# Fitting a nanobody to the strands and loops of a DUF6527 protein

The surface this nanobody covers is a patch of β-strands and neighboring loops on a DUF6527 family protein from Bacteroidota. It mixes valines and aromatic rings with charged side chains and accessible backbone. Every structure and effect described here comes from structure prediction, and no binding has been measured.

Target: MMKFKHVFMTEIPQDPEQGILYVSIQYKVVVHLCACGCKNKVVTRLSPKDWELTFDGNGITLYPSIGNWNFKCQSHYWVKNNSIIDINDKPKVEKRKKKNFFSFFKLF

Starting nanobody: QVQLVESGGGVVQAGGSLRLSCAASGSISDIYISAWYRQAPGNVRRLVAAILSGDGITNYEDSVRGRFTISRDNAENTVSLQMNSLKPEDTAIYYCNVLYGGPGGGGLSDSWGQGTQVTVSS

Here is the predicted structure of the unmutated complex.
């Protein structure tokens, strides 16, 4: 599970940073870099027929899930209270990201 | 892919007017937001005006509010920026930007024009 930060702002930065949900109520969008690390910009439209944003004072939730079918990575995930939950993620199974001395360095 | 072609830039005296136009072409499915940005020498590119295609809500940078008008022709997939009462500080390269929808559950994509120079002499 990866957790993003969030920022409420009037304008959307043209060079967003990985790991941040940029929320613009004025433009009715949420912007982030794809959670898979491919650096593609994901722009979710906030409307009754697209994505619904919920903010509980602590975190951002988007409904429904985000499917990046036009990206090479084909990533598909939920954003729930700033957490990225892969659709195929196996909750509470610690084997997924085992520590390995030879793989400690990851190119992000 | 959406391609954008900007036109209407040029040199104008302070107090004058220009109208920028941006035509979108290519595989357009659903343009959600059309916008104009500008970049003055030595500065970052900043939003000037935006218009949402669905409900037509507009937003303007404070320094241009009341002088500039953004509009969109959905039938021709063009967005325009009417710039009145131009000032030397409006001198910049103006860029057209659109956010448009892809199929499925994915988010919006964006495209940028090449930019058009606007120069306002005092």
């Amino acid at each position: 599970m990866m957790k993003f930060k969030h920022v409420f702002m009037t304008e959307i930065p043209q060079d967003p940073e990985q790991g941040i949900l940029y929320v613009s109520i004025q433009y009715k969008v949420v912007v982030h870099l794809c959670a898979c690390g491919c650096k593609n910009k994901v722009v979710t439209r906030l409307s009754p027929k697209d994505w619904e944003l919920t903010f509980d004072g602590n975190g951002i939730t988007l409904y429904p899930s985000i499917g990046n079918w036009n990206f090479k990575c084909q990533s598909h995930y939920w954003v729930k209270n700033n957490s990225i939950i892969d659709i195929n993620d196996k909750p509470k199974v610690e084997k997924r990201k085992k520590k390995n001395f030879f793989s400690f360095f990851k190119l992000f | 892919q959406v391609q954008l072609v900007e036109s209407g830039g040029g040199v104008v005296q302070a107090g004058g007017s220009l109208r920028l136009s941006c035509a979108a072409s290519g595989s357009i499915s659903d343009i959600y937001i059309s916008a104009w940005y500008r970049q003055a020498p030595g500065n970052v590119r900043r939003l000037v005006a935006a218009i949402l295609s669905g409900d037509g809500i507009t937003n303007y940078e404070d320094s241009v509010r009341g002088r500039f008008t953004i509009s969109r022709d959905n039938a021709e997939n063009t967005v325009s920026l009417q710039m009145n009462s131009l000032k030397p500080e409006d001198t910049a390269i103006y860029y057209c930007n659109v956010l448009y929808g892809g199929p499925g559950g994915g988010g919006l994509s964006d495209s940028w024009g090449q930019g058009t120079q606007v120069t306002v002499s005092s």

Numbering runs sequentially along each chain, with no antibody scheme. Target residues are marked as such, and all others belong to the nanobody.

In the starting model, CDR1 and CDR2 gather around target Tyr27 and Lys28, CDR3 pairs with the strand carrying target Val43, and the framework covers target Gln14. Each mutant is built on, and compared with, the parent sequence, meaning the best design up to that point.

## I57A/G106Y

The predicted effect of I57A/G106Y is negative. Ile57 in CDR2 only grazes target Lys28, whereas Gly106 in CDR3 forms a backbone hydrogen bond with target Gly67. Tyrosine may not suit that turn, but the mutant cannot be placed reliably enough to tell.

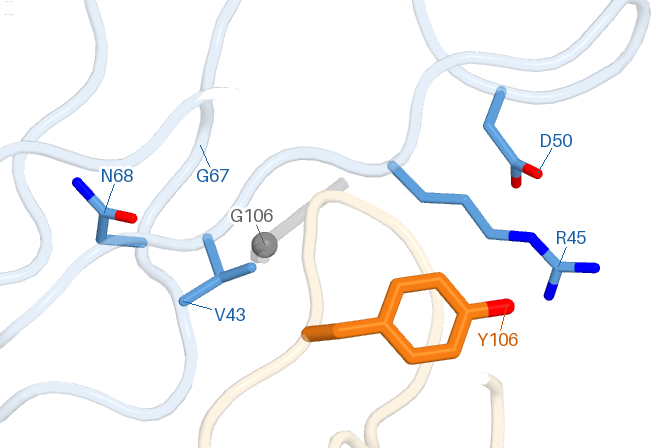
G106Y overlaid on the parent's pose near target Asp50, Gly67 and Asn68, with the old side chain gray, the new one orange and target residues blue. Dashes in these pictures mark polar contacts in a single prediction; a bond that most other predictions lack is treated as absent in the text.

## G102P/G105N/G107P

G102P/G105N/G107P gives a large predicted gain. All three CDR3 glycines have little or no contact in the parent. Now Pro107 rests against target Val42 and Trp51, while Asn105 brushes target Asp50. The backbones of Gly101 and Pro102 hydrogen-bond to target Arg45, and that of Gly104 to target Asp50.

Proline restricts backbone motion, so the changes may together steady a floppy loop in a useful shape. This becomes the parent sequence.

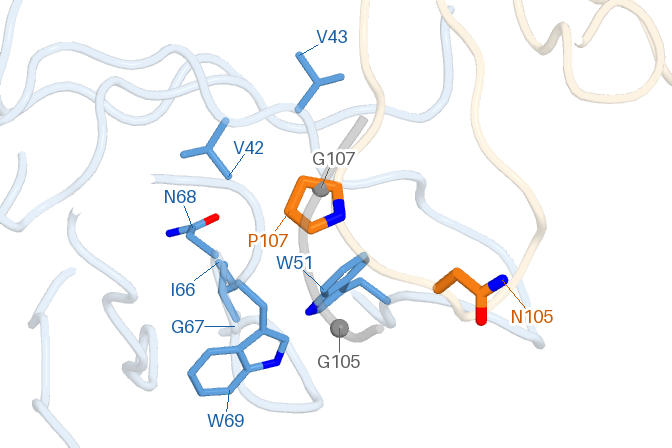
G107P and G105N near target Val42, Val43 and Trp51.

## P103E/L108F

P103E/L108F scores below the parent. Glu103 gives up proline's contact with target Lys49, despite their opposite charges. Phe108 keeps leucine's contacts with target Val43 and Arg45, but the nanobody moves, breaking hydrogen bonds from Tyr32 to target Lys28 and from Gly101 to target Arg45. A looser loop or a bulkier ring could be responsible.

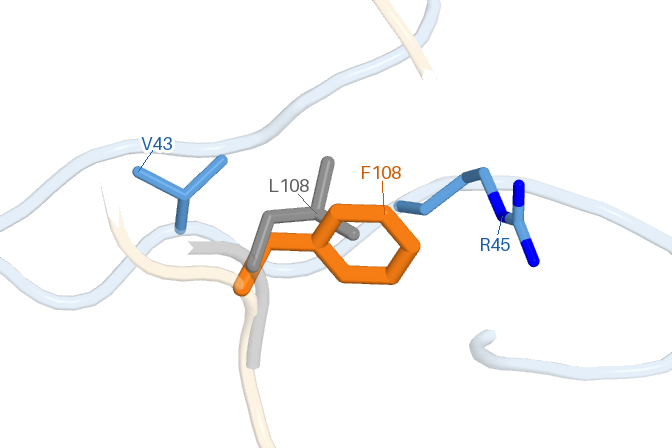
L108F beside target Val43 and Arg45.

## L52G/P102A/P107V

L52G/P102A/P107V is predicted to be very damaging, and leaves the binding mode uncertain. Glycine removes the CDR2 side chain lying against target Lys28. The other changes replace the prolines at target Arg45 and Trp51, plausibly letting CDR3 slacken again.

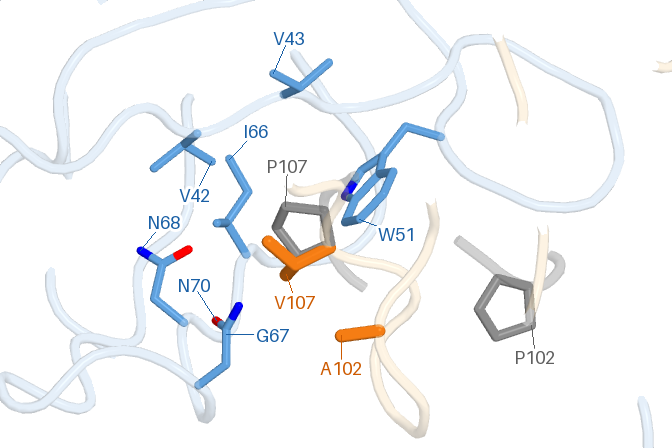
P107V and P102A, with target Val42, Val43 and Trp51.

## I33V/N59L/G101P

For I33V/N59L/G101P, the predicted loss is large, and no dependable complex emerges. Valine shortens a CDR1 side chain touching target Tyr27, and leucine cannot make Asn59's side-chain hydrogen bonds to target Gln26 and Tyr27. Proline may also distort the backbone where Gly101 meets target Arg45.

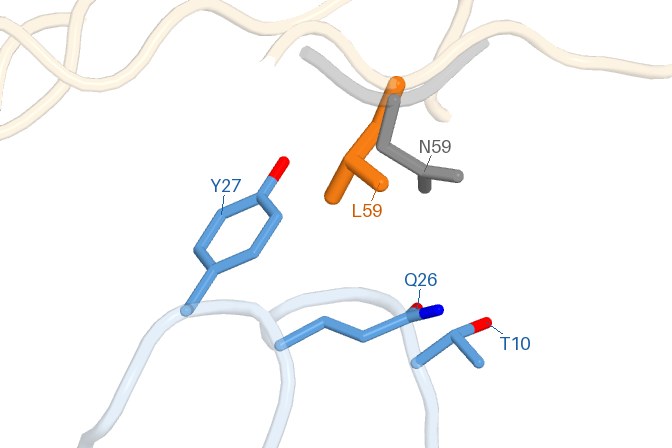
N59L near target Thr10, Gln26 and Tyr27.

## S109Q/D110E

S109Q/D110E is expected to enhance affinity substantially. The contacts do not explain why: at the end of CDR3, Gln109 skims target Asn70 as serine does, and Glu110 retains aspartate's salt bridge to target Lys41. The longer acid might reach the lysine more comfortably. Both changes are carried forward.

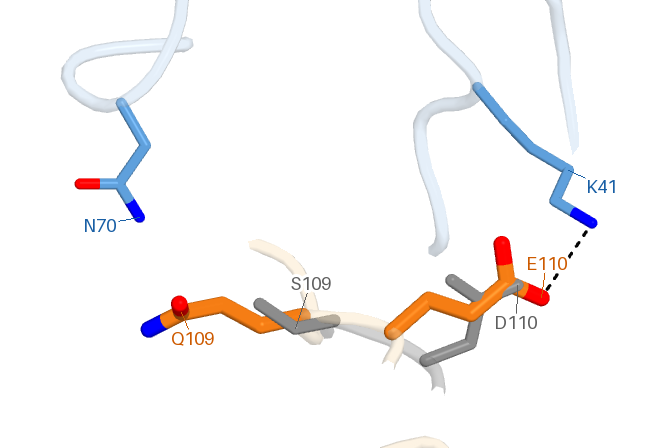
D110E and S109Q facing target Lys41 and Asn70.

## N59L/G106L

N59L/G106L has a negative predicted effect. Leu59 trades asparagine's side-chain hydrogen bond to target Tyr27 for a backbone one and also touches target Glu11. Leu106, like glycine, stays peripheral, while Asn105 gains hydrogen bonds to target Asp50. The added contacts do not account for a loss, though greasy side chains may suit these edges poorly.

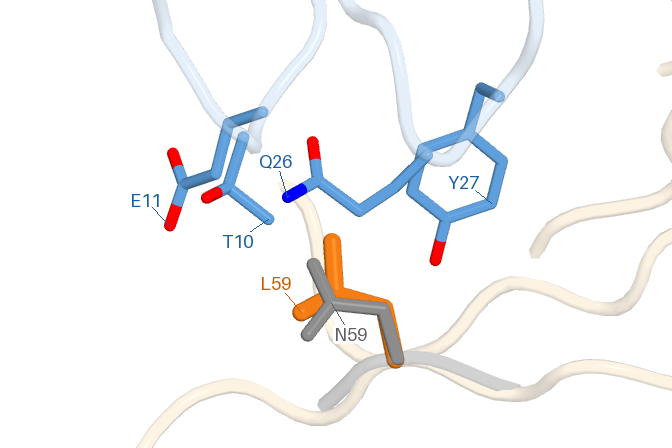
N59L among target Glu11, Gln26 and Tyr27.

## I33L/I57A

I33L/I57A is predicted to be tolerated, scoring about level with the parent. Leu33 meets target Tyr27 as isoleucine does, and Ala57 gives up only a glancing contact with target Gln26. Asp55's salt bridge to target Lys28 and Asn59's packing against target Tyr27 disappear at little apparent cost. The parent stays.

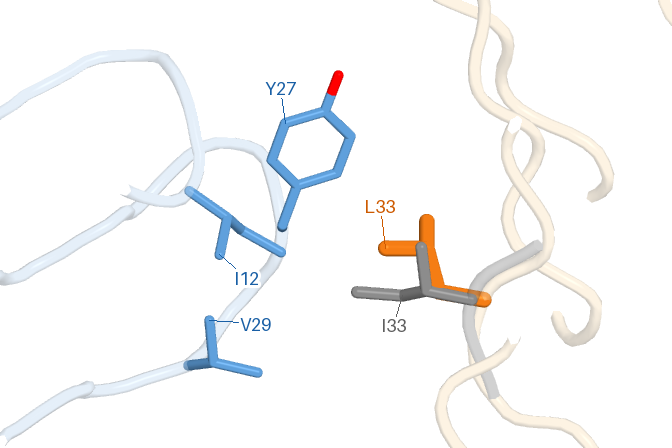
L33 from the I33L change, with target Ile12, Tyr27 and Val29.

## Y32F/L52V/L99V

Y32F/L52V/L99V scores far below the parent, with no trustworthy placement on the target. Phenylalanine lacks the hydroxyl through which Tyr32 in CDR1 bonds to the backbone of target Tyr27 and Lys28. The valines shorten side chains that reach target Tyr27 from position 52 and target Val43 from position 99. Any of these subtractions could matter.

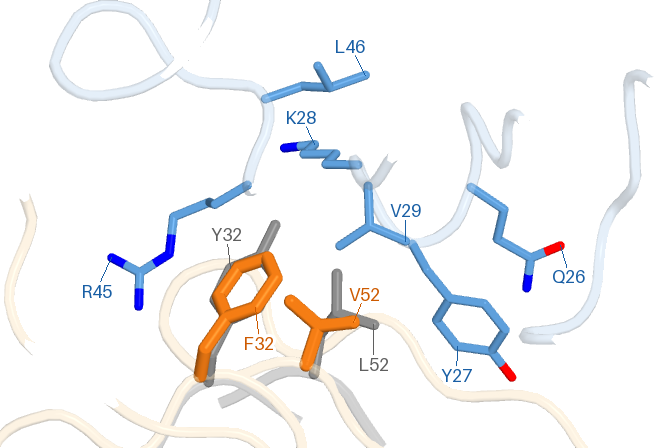
Y32F and L52V around target Tyr27, Lys28 and Arg45.

## T58K/L108W

T58K/L108W brings a large predicted loss, and the model cannot settle on an arrangement. Thr58 in CDR2 hardly reaches target Gln26, but Leu108 lies against target Val43 and Arg45 and pairs with the valine's backbone. Crowding by tryptophan seems the likelier cause, although lysine is not ruled out.

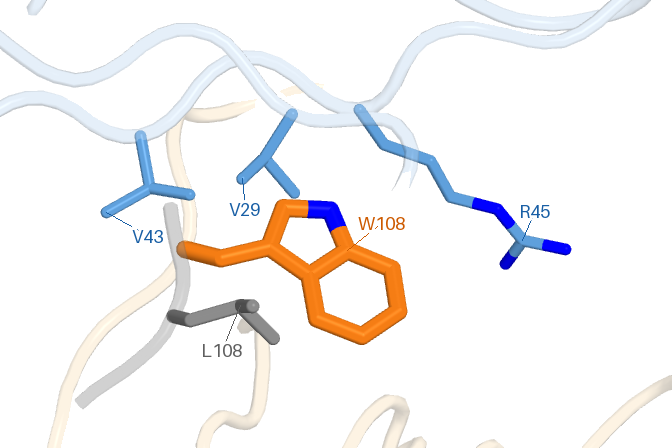
L108W next to target Val29, Val43 and Arg45.

## L52F/G106R

L52F/G106R is predicted to be advantageous. Phe52 takes over leucine's contact with target Tyr27, offering an aromatic face to another ring. Arg106 remains at the fringe of target Asp50 and Trp51, with no salt bridge.

Tyr37 gains a hydrogen bond to target Gln14, Asn105 gains one to target Asp50, and Leu47 meets target Tyr27. These seem to outweigh the lost contacts of Tyr32, Asp55 and Leu99 with target Val29, Lys28 and Val43, respectively. The pair joins the parent sequence.

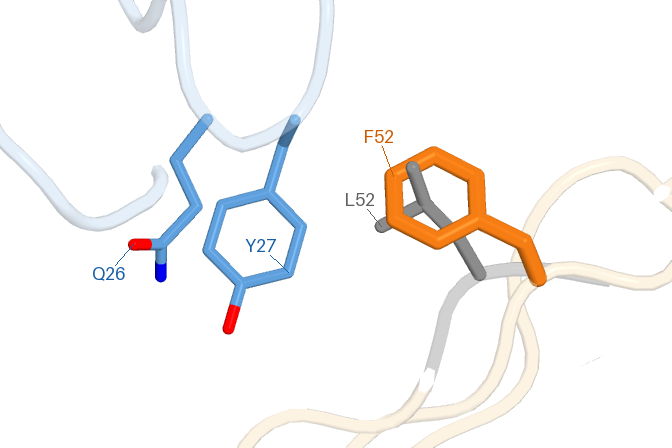
L52F alongside target Gln26 and Tyr27.

## Y32H/N59Y/G104E

Y32H/N59Y/G104E is expected to reduce affinity sharply. The shorter His32 keeps the hydrogen bond to target Tyr27's backbone but misses target Lys28. Tyr59 loses asparagine's close fit against target Gln26 and Tyr27. Glu104 preserves the backbone bonds to target Lys49 and Asp50, though it puts one acid near another.

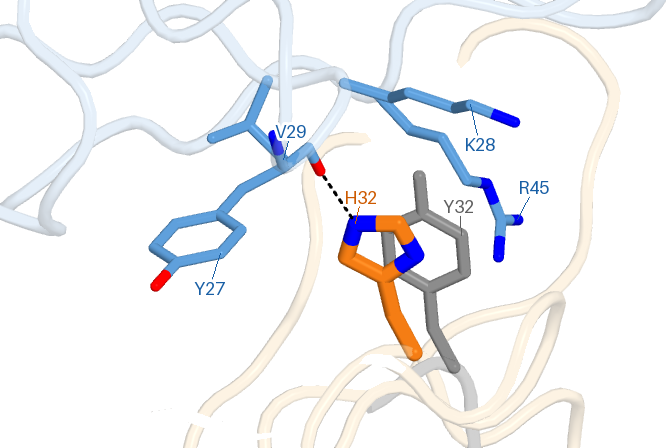
Y32H near target Tyr27, Lys28 and Arg45.

## N105I/L108Y

The predicted effect of N105I/L108Y is strongly negative, and the complex is poorly defined. In the parent, Asn105 hydrogen-bonds to target Asp50 and nestles against target Trp51 and Pro64. Isoleucine has no polar group to match it, and tyrosine may crowd Leu108's site by target Val43.

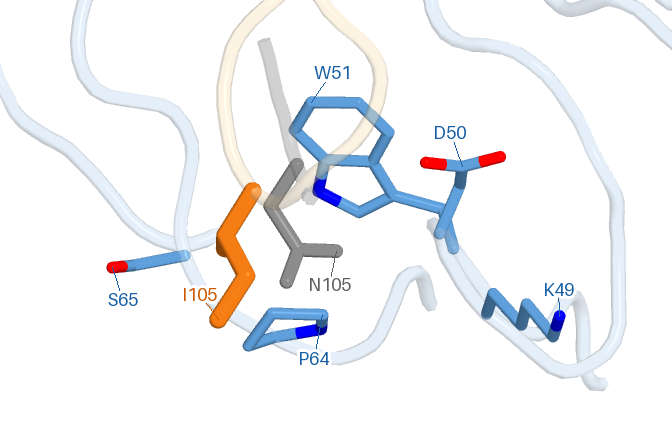
N105I with target Asp50, Trp51 and Pro64.

## G104P/P107I

With G104P/P107I comes a large predicted loss. Ile107 still covers target Val42 and Trp51, but Pro104 loses glycine's backbone bonds to target Lys49 and Asp50. Those from Gly101 and Pro102 to target Arg45, and from Asn105 to target Asp50, go too. A new salt bridge between Arg106 and target Asp50 does not compensate, suggesting that loop shape matters more.

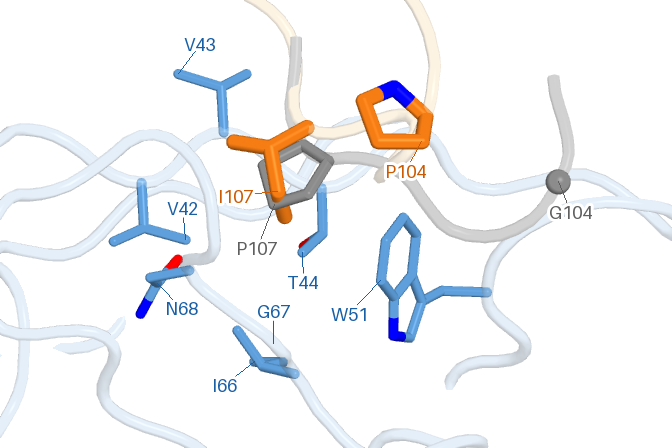
P107I and G104P near target Val42, Val43 and Trp51.

## I33V/N59S

I33V/N59S scores below the parent. The smaller Val33 only just reaches target Tyr27, and Ser59 offers hydrogen bonds to target Gln26 and Tyr27 in place of asparagine's packing. The nanobody's own Arg45 replaces Tyr37 against target Gln14, and Pro102 loses its bond to target Arg45. Thinner coverage of the target tyrosine may be the cost.

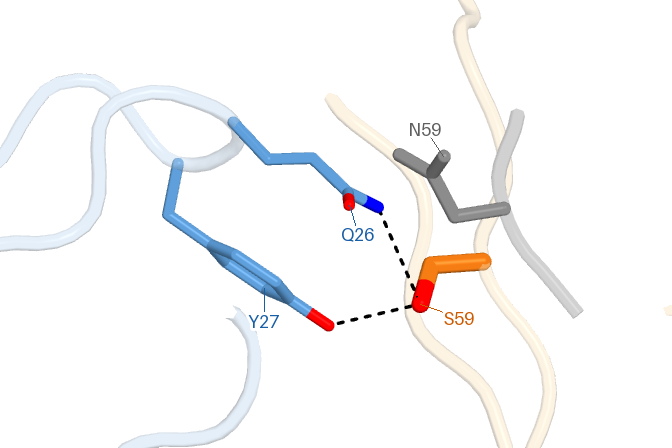
N59S facing target Gln26 and Tyr27.

## Y32L/P103V/L108M

Y32L/P103V/L108M is predicted to be highly damaging. Leu32 still touches target Arg45 but cannot make tyrosine's hydrogen bonds. Val103 drops proline's faint contacts, while Met108 preserves leucine's. The nanobody settles differently, and despite some new contacts, Ile33 leaves target Tyr27 and Tyr37 leaves target Gln14, perhaps because the CDR1 anchor is gone.

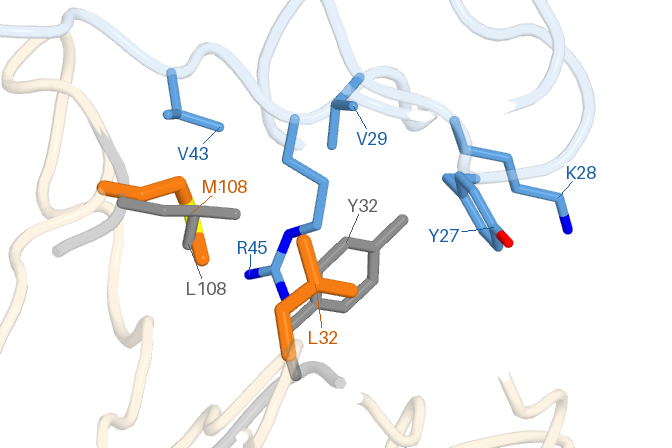
Y32L and L108M with target Tyr27, Lys28, Val43 and Arg45.

## F52R/G101N/P103R

F52R/G101N/P103R falls far below the parent in the predictions. Arg52 bonds to target Gln26's backbone but leaves target Tyr27 for target Lys28, where like charges probably repel. Asn101 loses glycine's backbone bond to target Arg45, and Arg103 finds no lasting partner. Tyr32 and Tyr37 also lose hydrogen bonds to target Lys28 and Gln14.

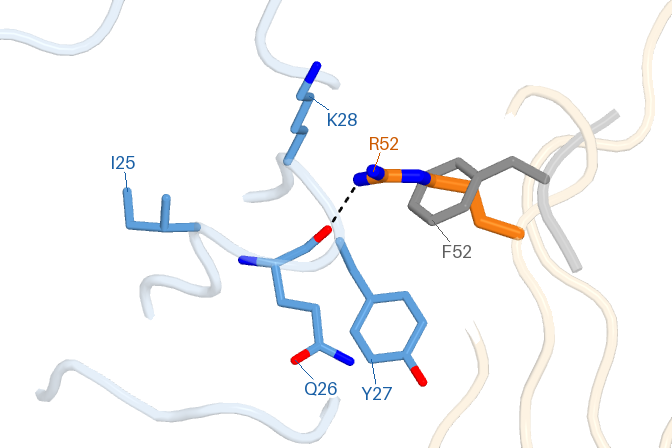
F52R beside target Gln26, Tyr27 and Lys28.

## P102R/L108W

P102R/L108W is expected to reduce affinity greatly, and yields no reliable binding mode. Arginine replaces a proline whose backbone bonds to target Arg45, potentially freeing the loop and adding repulsion. Tryptophan again puts considerable bulk where leucine meets target Val43.

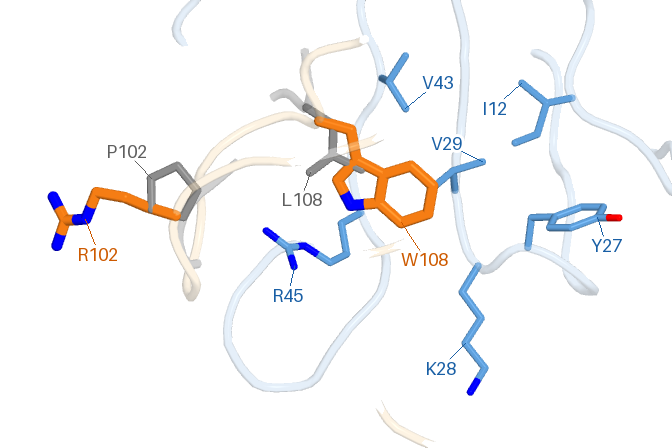
L108W and P102R overlaid on the parent's pose near target Val29, Val43 and Arg45.

## Y32V/F52Y

Y32V/F52Y shows a large predicted loss. Val32 stays against target Arg45 but forfeits the hydrogen bonds to the backbone of target Tyr27 and Lys28. Tyr52 keeps the aromatic contact with target Tyr27 and adds target Lys28, making valine the likelier culprit. Tyr37 and Pro102 lose their bonds to target Gln14 and Arg45.

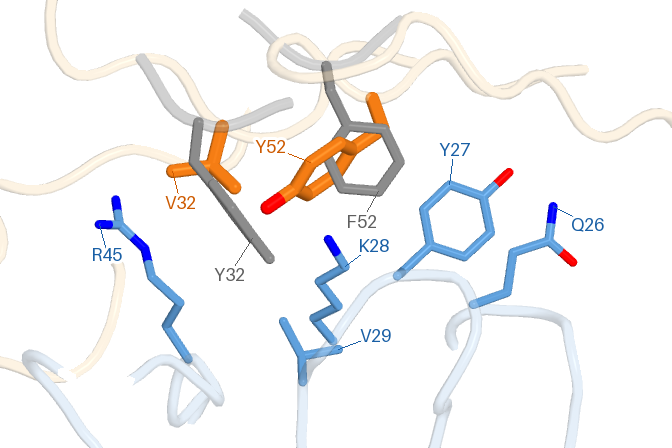
Y32V and F52Y around target Tyr27, Lys28 and Arg45.

## What the predictions favor

The best design combines G102P/G105N/G107P, S109Q/D110E and L52F/G106R. It scores far above the starting nanobody, and its interface is modelled with confidence.

Final nanobody: QVQLVESGGGVVQAGGSLRLSCAASGSISDIYISAWYRQAPGNVRRLVAAIFSGDGITNYEDSVRGRFTISRDNAENTVSLQMNSLKPEDTAIYYCNVLYGPPGNRPLQESWGQGTQVTVSS

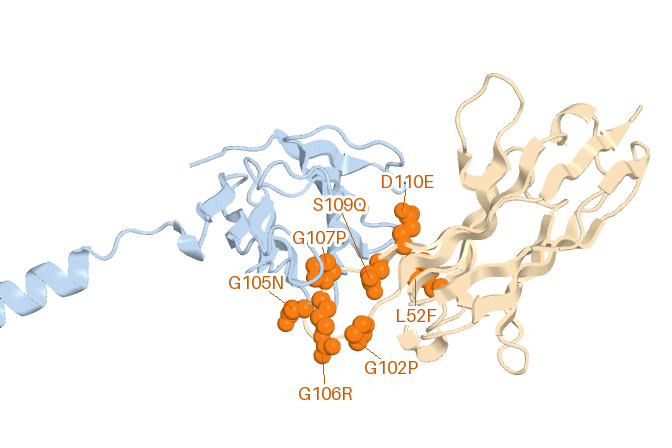
The final complex, with the target pale blue, the nanobody pale orange and side chains that differ from the start as orange spheres.

Every mutant combines changes, so preferences at single positions are inferences. Around target Tyr27, the predictions favor a close, largely hydrophobic cradle: isoleucine or leucine at 33, Leu47, Ala50 and Phe52, bordered by Asn59. Position 32 appears to need tyrosine, whose hydroxyl reaches the target backbone. Framework Tyr37 and Trp112 cover target Gln14.

In CDR3, the models favor prolines at 102 and 107 and glycines at 101 and 104, a pattern that presents backbone to target Arg45, Lys49 and Asp50 and a proline ring to target Val42 and Trp51. They also favor polar Asn105 at target Asp50, medium-sized Leu108 at target Val43, and an acid at 110 for target Lys41.

The predictions argue against replacing Tyr32, shrinking 33 or 52, placing positive charge beside target Lys28, putting aromatic bulk at 108, or adding prolines where the loop's glycines bond to the target.